Minibinder designs against Mucilaginibacter DinB

The target was the damage-inducible protein DinB from Mucilaginibacter.

Target sequence: MTKAYFKQLFEYDKWASDLLMEKFEKQFPQNPRIYELFSHLISTQRIWLDRILGIPQSVERFQDRLPEEMKGDLENYHLAWMEFIDQLQPGDFDRVVSYVHPNGTPYNERLVDIMAHVVNHGTHHRGNLVVLMKEEGFVIPTLDMIFYVREK

Starting binder sequence: GPPLVDRDGNPKLPPLALEAADGRPARVLIRAQDDGRFNVTYRIAGEASARRLSLTLDELGAFVAEFRVSPEARRLYDAFLDHWREVRAQ

Predicted complex (target, then binder):
Amino acid sequence: MTKAYFKQLFEYDKWASDLLMEKFEKQFPQNPRIYELFSHLISTQRIWLDRILGIPQSVERFQDRLPEEMKGDLENYHLAWMEFIDQLQPGDFDRVVSYVHPNGTPYNERLVDIMAHVVNHGTHHRGNLVVLMKEEGFVIPTLDMIFYVREK
Amino acid sequence: GPPLVDRDGNPKLPPLALEAADGRPARVLIRAQDDGRFNVTYRIAGEASARRLSLTLDELGAFVAEFRVSPEARRLYDAFLDHWREVRAQ
């Protein structure tokens, strides 16, 4: 059940980000911070997967992205996460992932905590994005996870 | 109001909607760097991927001159450069 639940959490995370991305396709925000934060939340998904896989960081934490690049990366990183989760065995969720932060500090964290962090980090930054986008007059539907759950 | 800045204190500009000389729409993201250069990420409609450049101020001027720039995009770009010059004069 842990695997199935995390698949649902990552599907929610993608769904919520897609709703914001749809607004970008219709009306481009003027505040550059919106682009910076959205690009950051996208990068974080890939960076954590790189750390879990023990491979070099493939994207910058605040990578410059055009909106069409944001859309593509959201899709590709989601697919990579879903493939990774599909391969997990029940014991893997307690596996410790060891990595070194760019500032040189070593960390050891459970895979399950990292996965929860990725979803929670996305929700955190989408909250900030919603506030900034509403300041420019965007009409944004609720992104609360319970509404996503109710519609399934 | 005051221009927006990135996380490093450099002036920020949203992606600009420009037009290539052949009329194709282009989207151009310009980000000032601490070293006085500009990272430019751009894509012309119909091309498969974005292109990335690292330009000096003079090269940036020449780059932008290759595009048709709407009055609104021109105002945003000019304000960005004015702020950049102010920041560097300090």
């Amino acid at each position: 059940m842990t695997k199935a639940y995390f698949k649902q959490l990552f599907e929610y995370d993608k769904w919520a980000s897609d709703l914001l991305m749809e607004k970008f396709e219709k009306q481009f925000p003027q505040n550059p911070r919106i682009y910076e934060l959205f690009s950051h939340l996208i990068s974080t998904q890939r960076i954590w997967l790189d750390r879990i896989l023990g491979i070099p960081q493939s994207v910058e934490r605040f990578q410059d992205r055009l909106p069409e690049e944001m859309k593509g990366d959201l899709e590709n990183y989601h697919l990579a996460w879903m493939e990774f989760i599909d391969q997990l065995q029940p014991g893997d969720f307690d596996r410790v992932v060891s990595y070194v932060h760019p500032n040189g500090t070593p960390y050891n964290e459970r895979l399950v905590d990292i996965m929860a962090h990725v979803v929670n980090h996305g929700t955190h930054h989408r909250g900030n994005l919603v506030v900034l986008m509403k300041e420019e007059g965007f009409v944004i539907p609720t992104l609360d996870m319970i509404f996503y759950v109710r519609e399934k | 109001g005051p221009p927006l800045v990135d996380r490093d204190g450099n002036p920020k500009l949203p992606p600009l909607a420009l037009e290539a000389a052949d009329g194709r729409p282009a989207r151009v993201l310009i980000r000032a760097q601490d070293d006085g250069r500009f990272n430019v990420t751009y894509r012309i409609a119909g091309e498969a991927s974005a292109r990335r450049l690292s330009l000096t101020l003079d090269e940036l001027g020449a780059f932008v001159a290759e595009f048709r720039v709407s009055p609104e995009a021109r105002r945003l770009y000019d304000a960005f450069l004015d702020h950049w010059r102010e920041v560097r004069a300090q």

All structures and changes in binding described here were computed by a predictive model, and none was measured.

Design 1. With R7Y/R43Q in the binder, the complex was predicted to form more readily. R7, in a loop, had rested against target F62, whereas the tyrosine found no lasting partner. R43, on strand 3, had formed a salt bridge with target E68, and the glutamine only grazed L66 and E68. Elsewhere, binder P15 gained contact with target P67 and binder R27 with E68. Removing one of the arginines competing for E68 may have let the other settle, but neither mutation was tested alone. The double mutant became the incumbent.

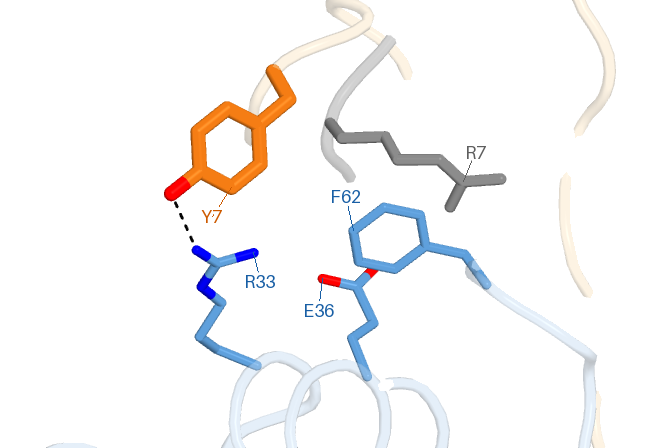
R7Y near target R33, E36 and F62, with the old side chain in gray, the new one in orange and target residues in blue. The close-ups each come from a single predicted structure, whose polar contacts are dashed; the discussion ignores those that don't recur across predictions.

Design 2. In silico, R52L lowered affinity for the target sharply. R52, on strand 4, had made a hydrogen bond to the backbone of target D64 and a salt bridge with E69. A leucine side chain can do neither, and the model could no longer place the binder with confidence. This suggested that the arginine was an anchor on this acidic stretch of the target. The incumbent stayed.

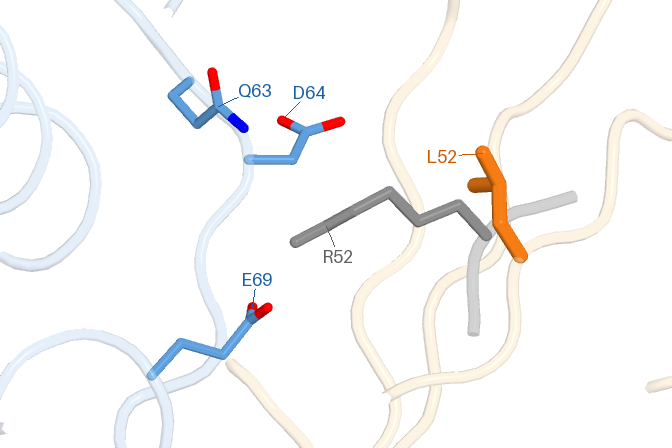
R52L laid onto the earlier design's pose, with target Q63, D64 and E69.

Design 3. P14D/L29Y was predicted to bind far more loosely than the incumbent. Loop residue P14 had lain against target Q30, P32 and Y35, and L29 on strand 2 against target D64. The variant had no reliable docked structure, so its contacts could not be read. Aspartate may have been a poor substitute for a rigid, nonpolar ring, or tyrosine too bulky for the space beside D64. Neither mutation was kept.

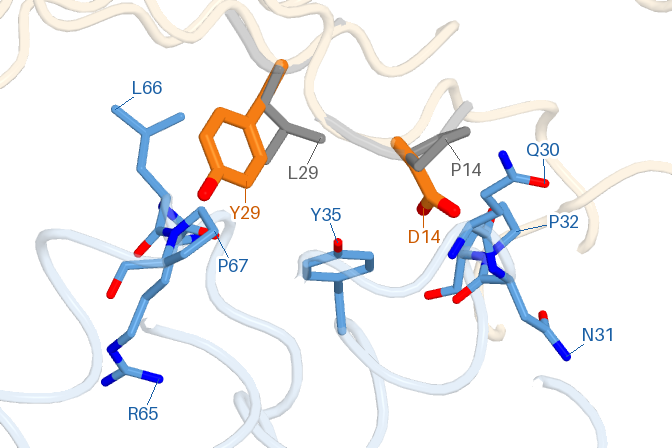
P14D/L29Y laid onto the earlier design's pose, with target residues including Q30, P32, Y35 and L66.

Design 4. Between the incumbent and the R27Q/V28L variant, the better predicted binder was the incumbent. On strand 2, glutamine at 27 kept the arginine's packing against target F28 and L66 but lost E68, salt bridge included. V28 had only brushed L66, and leucine made no stable contact. Binder K12 also switched its salt bridge from target E36 to D64, P15 traded target P67 for L66, and Y7 gained a backbone hydrogen bond to E36. The missing charge at 27 was a plausible cause, though V28L could have contributed. Both were dropped.

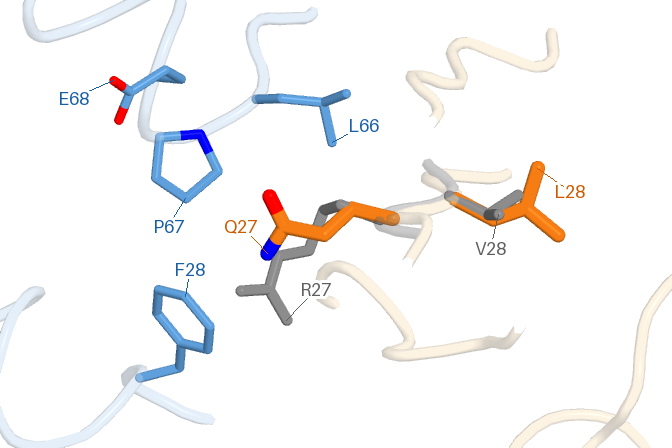
R27Q/V28L with target F28, L66, P67 and E68.

Design 5. With L4S/A50H, the predicted affinity of the binder fell steeply. L4, in the N-terminal loop, had been in slight contact with target N31 and P32, and A50 on strand 4 had sat against target E69. The model found no convincing arrangement for the new complex. Serine removed a hydrophobic side chain, while histidine added bulk near the bridge between binder R52 and E69, and either might have been responsible. The incumbent was retained.

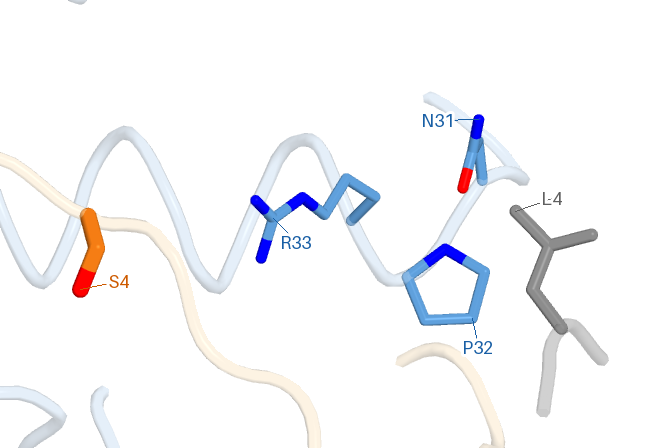
L4S laid onto the earlier design's pose, with target N31, P32 and R33.

Design 6. When the binder carried K12M, the modelled complex formed more readily. The loop lysine had lain against target P32 and formed a salt bridge with E36. Methionine kept the P32 contact and gave up the bridge, while binder P2 came to rest on target Q30 and N31 and the Y7 backbone hydrogen-bonded to E36. An uncharged chain of similar length probably suited the proline ring and let the loop sit better, so this salt bridge appeared dispensable. K12M was carried forward.

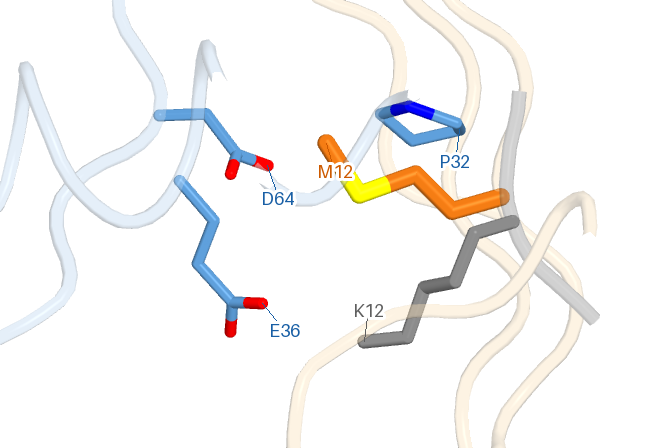
K12M with target P32, E36 and D64.

Design 7. In silico, P14K/R27L weakened binding by a wide margin. Lysine at 14 made a hydrogen bond to target Q30 but lost the proline's contact with P32. Leucine at 27 still met target F28 and L66, but no longer reached P67 or paired with E68. Binder P15 moved from P67 to L66, L29 also picked up L66, and P2 left Q30 and N31. The new contacts apparently did not make up for those lost, although the cost could not be divided between the mutations. The incumbent stood.

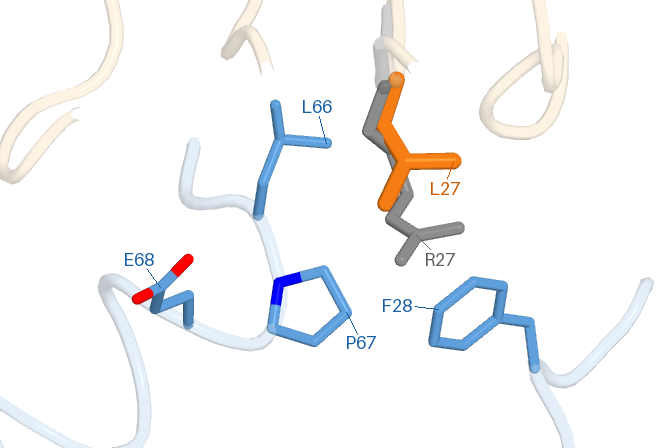
R27L with target F28, L66, P67 and E68.

Design 8. R27E came out as probably much looser than the incumbent in the prediction. Like glutamine and leucine before it, glutamate preserved the packing on target F28 and L66 and had no contact with E68 or P67. It also put a negative charge where a positive one had faced E68. This single mutation showed that position 27 mattered in its own right, and all the substitutions there fitted a need for a long, positively charged side chain. R27 was kept.

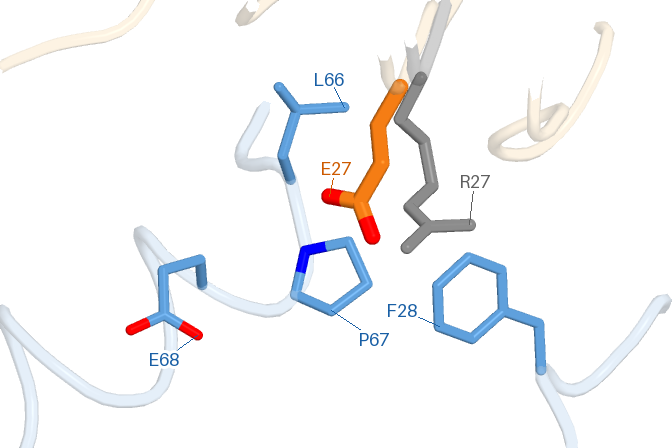
R27E with target F28, L66, P67 and E68.

Design 9. Of the A50V/L76A variant and the incumbent, the incumbent was by far the better predicted binder. Valine at 50 kept the contact with target E69 and added L66. L76, in helix 2, had only skimmed target Q30, and alanine made no regular contact. Binder Y7 gained packing on E36 and P15 on L66, but P2 lost Q30 and N31 and R27 lost P67. Valine may have crowded the interface, or the shorter side chain at 76 may have loosened the binder's own fold. Neither was adopted.

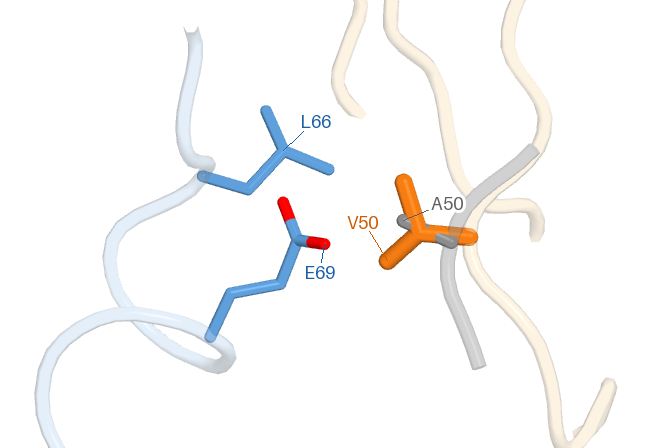
A50V with target L66 and E69.

Design 10. With N10R, the predicted affinity for the target rose. Neither asparagine nor arginine at this loop position held a steady contact with the target, and no contacts changed elsewhere, so the interface did not explain the gain. Longer-range attraction to the target's acidic residues or an effect on loop shape was possible. The variant became the incumbent.

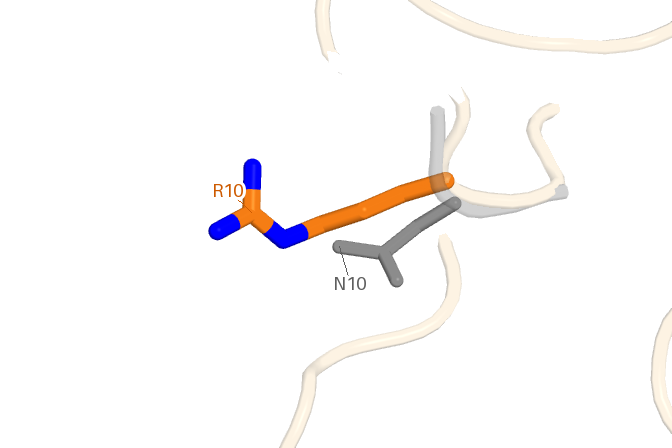
N10R, with no target residue close enough to be drawn.

Design 11. Once the binder had L76S, the complex was expected to form much less readily. Serine lost the leucine's marginal contact with target Q30, and binder P2 again came away from Q30 and N31. New packing of binder M12 on target Y35 and binder R31 on target D64 did not compensate. So faint a direct contact seemed unlikely to account for the drop. More probably, leucine supported the binder's fold or its N-terminal loop, which would also fit the result with alanine in design 9. L76 stayed.

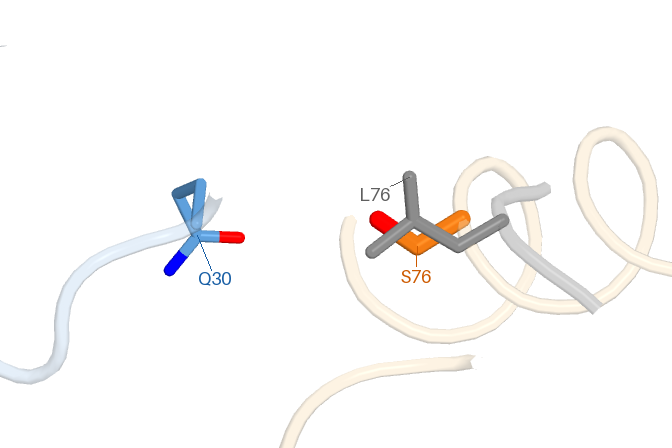
L76S with target Q30.

Design 12. In silico, R31N greatly reduced affinity. From strand 2, binder R31 had formed salt bridges with target E36 and D64. Asparagine touched and hydrogen-bonded to D64, but it was neutral and did not reach E36. In the binder's loop, P2 lost target Q30 and N31, and D6 lost its packing on E36. Arginine's length and charge probably tied these separate parts of the target surface to the binder in a way a short amide could not. The mutation was discarded.

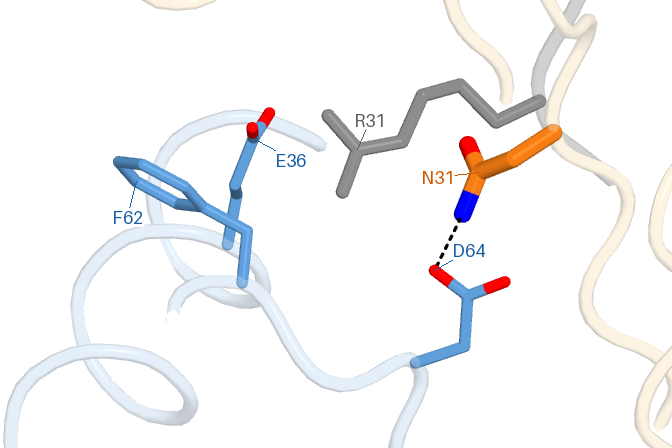
R31N with target E36, F62 and D64.

Design 13. P15A was predicted to be looser than the incumbent. The loop proline had touched target Y35 and P67, while alanine reached only Y35, and the binder shifted on the target. Binder D6 moved away from the like charge of E36 and onto F62, R31 gained packing on D64, and P2 lost Q30 and N31. The proline ring likely both filled the space by P67 and stiffened the loop. The incumbent was unchanged.

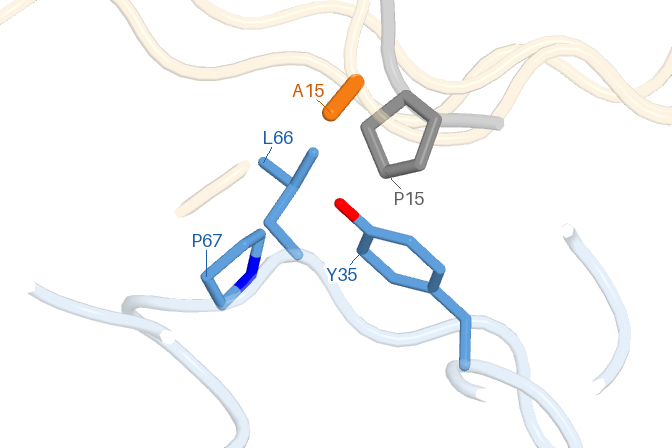
P15A with target Y35, L66 and P67.

Design 14. Between L13N/Y42A and the incumbent, the prediction strongly favored the incumbent. Loop position 13 grazed target P32 both before and after, as position 42 on strand 3 did L66. The changes lay elsewhere: binder P14 lost P32, P2 lost N31 and D6 lost E36, while Q43 gained L66. Both mutations removed large nonpolar surfaces that may have braced the binder internally, an effect that target contacts would show only indirectly. Neither was carried forward.

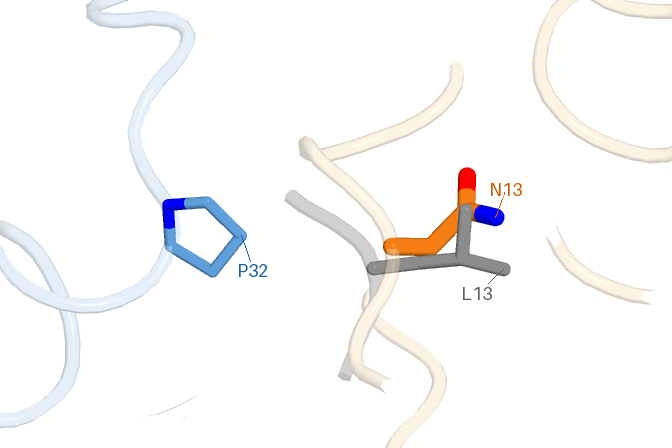
L13N with target P32.

Design 15. With L4W/R52H, modelled affinity fell a long way. Tryptophan lay more fully against target P32 than leucine had. Histidine at 52 made a hydrogen bond to target E69, but lost the salt bridge and the bond to the D64 backbone. Binder P2 and D6 also lost their packing on the target. A shorter, mostly neutral histidine standing in poorly for arginine agreed with design 2, though the tryptophan could have done harm too. The incumbent remained.

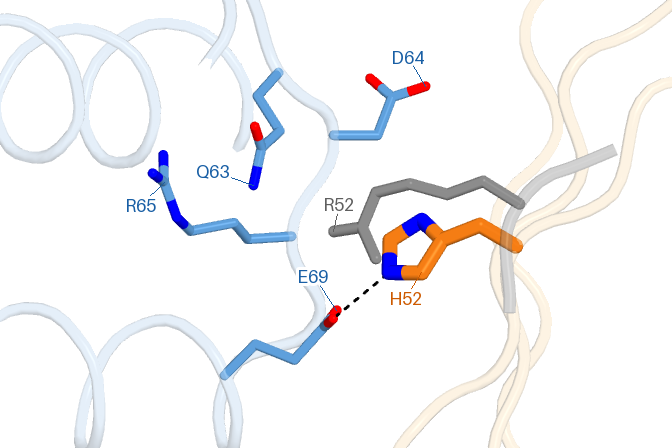
R52H with target Q63, D64, R65 and E69.

Design 16. With Q43M/V87K in the binder, the complex was predicted to form more readily. Glutamine at 43 had lightly touched target L66, E68 and E69, and methionine lightly touched L66 and E68. Position 87, in helix 2, had no lasting target contact with either side chain. Methionine might have suited the neighborhood of L66, and lysine an exposed helix surface, but the contacts offered no clear explanation and neither mutation was isolated. Both were carried forward.

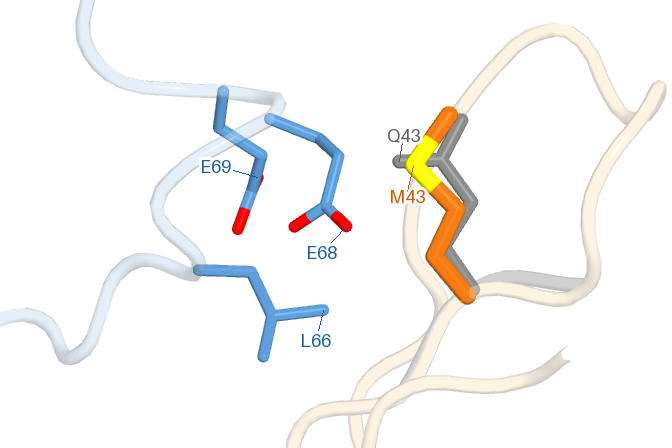
Q43M with target L66, E68 and E69.

Design 17. In silico, L4V/D6N lowered affinity substantially. Valine lost the leucine's slight contact with target P32. Binder D6 had made a backbone hydrogen bond to target R33 and lain against E36 despite their like charges. Asparagine removed that repulsion, but lost the hydrogen bond and hardly met E36, and binder P2 left Q30 and N31. Any electrostatic relief was perhaps outweighed by a rearranged loop, for which either mutation could have been responsible. The incumbent was kept.

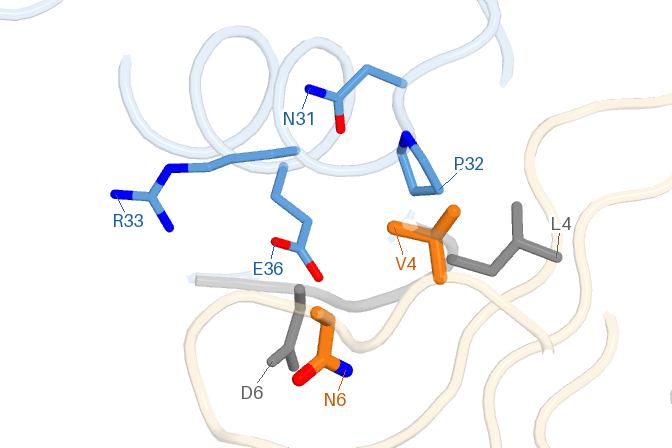
L4V/D6N with target N31, P32, R33 and E36.

Design 18. L4F was predicted to bind much more loosely than the incumbent. Phenylalanine brushed target P32 just as leucine had. However, binder P2 lost Q30 and N31 and binder R31 lost its salt bridge with E36, while P14 gained target Y35. Serine, valine and tryptophan at position 4 had also appeared in weaker variants, each alongside another mutation. Leucine's particular size and shape may therefore have positioned the loop. L4 was retained.

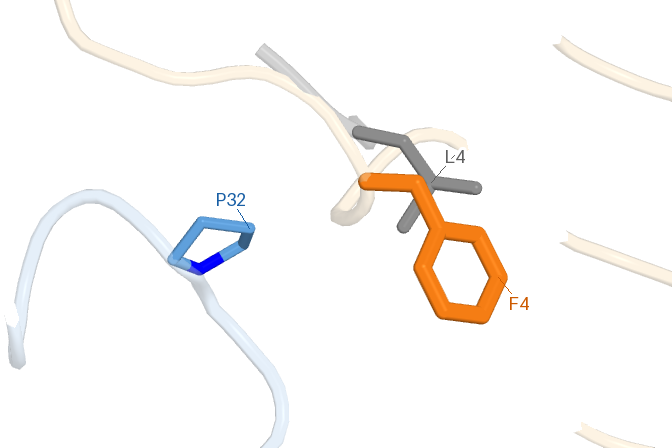
L4F with target P32.

The best design overall was design 16, which was predicted to bind far better than the starting binder and had a confidently modelled interface. It differed from the start by R7Y/N10R/K12M/R43M/V87K.

Final binder sequence: GPPLVDYDGRPMLPPLALEAADGRPARVLIRAQDDGRFNVTYMIAGEASARRLSLTLDELGAFVAEFRVSPEARRLYDAFLDHWREKRAQ

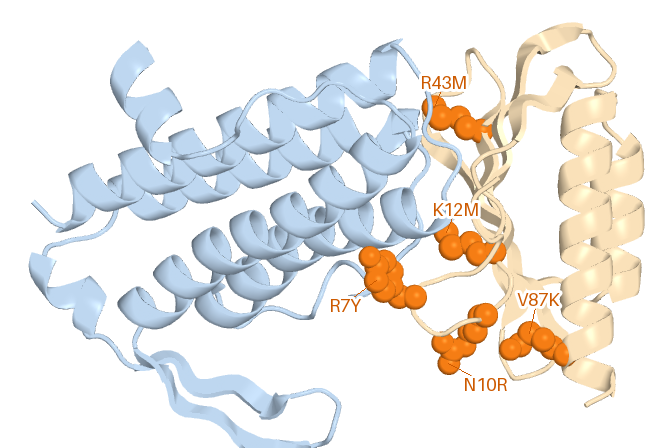
The final complex, with the target in pale blue, the binder in pale orange and the side chains that differ from the start as orange spheres.

The predictions favored long, positively charged side chains on the binder's strands, facing the target's acidic residues. R27 paired with target E68 while lying across F28, L66 and P67. R31 bridged E36 and D64 and hydrogen-bonded to the F62 backbone, and R52 engaged E69 and the D64 backbone. A single substitution at each of these positions was very costly. Not every salt bridge was needed, since uncharged residues did well at 12 and, in combination with other mutations, at 43.

Along the binder's N-terminal loop, the predictions favored nonpolar and ring-shaped side chains: M12 and P14 on target P32, P15 on Y35, L66 and P67, and P2 on Q30 and N31. In the final model Y7, which at first had no steady partner, lay against target R33, E36, L37 and L132, with a backbone hydrogen bond to E36. The changes to avoid, by these predictions, were shortening, neutralizing or reversing the charge of the anchoring arginines, removing the proline at 15, and replacing L4 or L76, which hardly touched the target but probably held the binding surface in shape.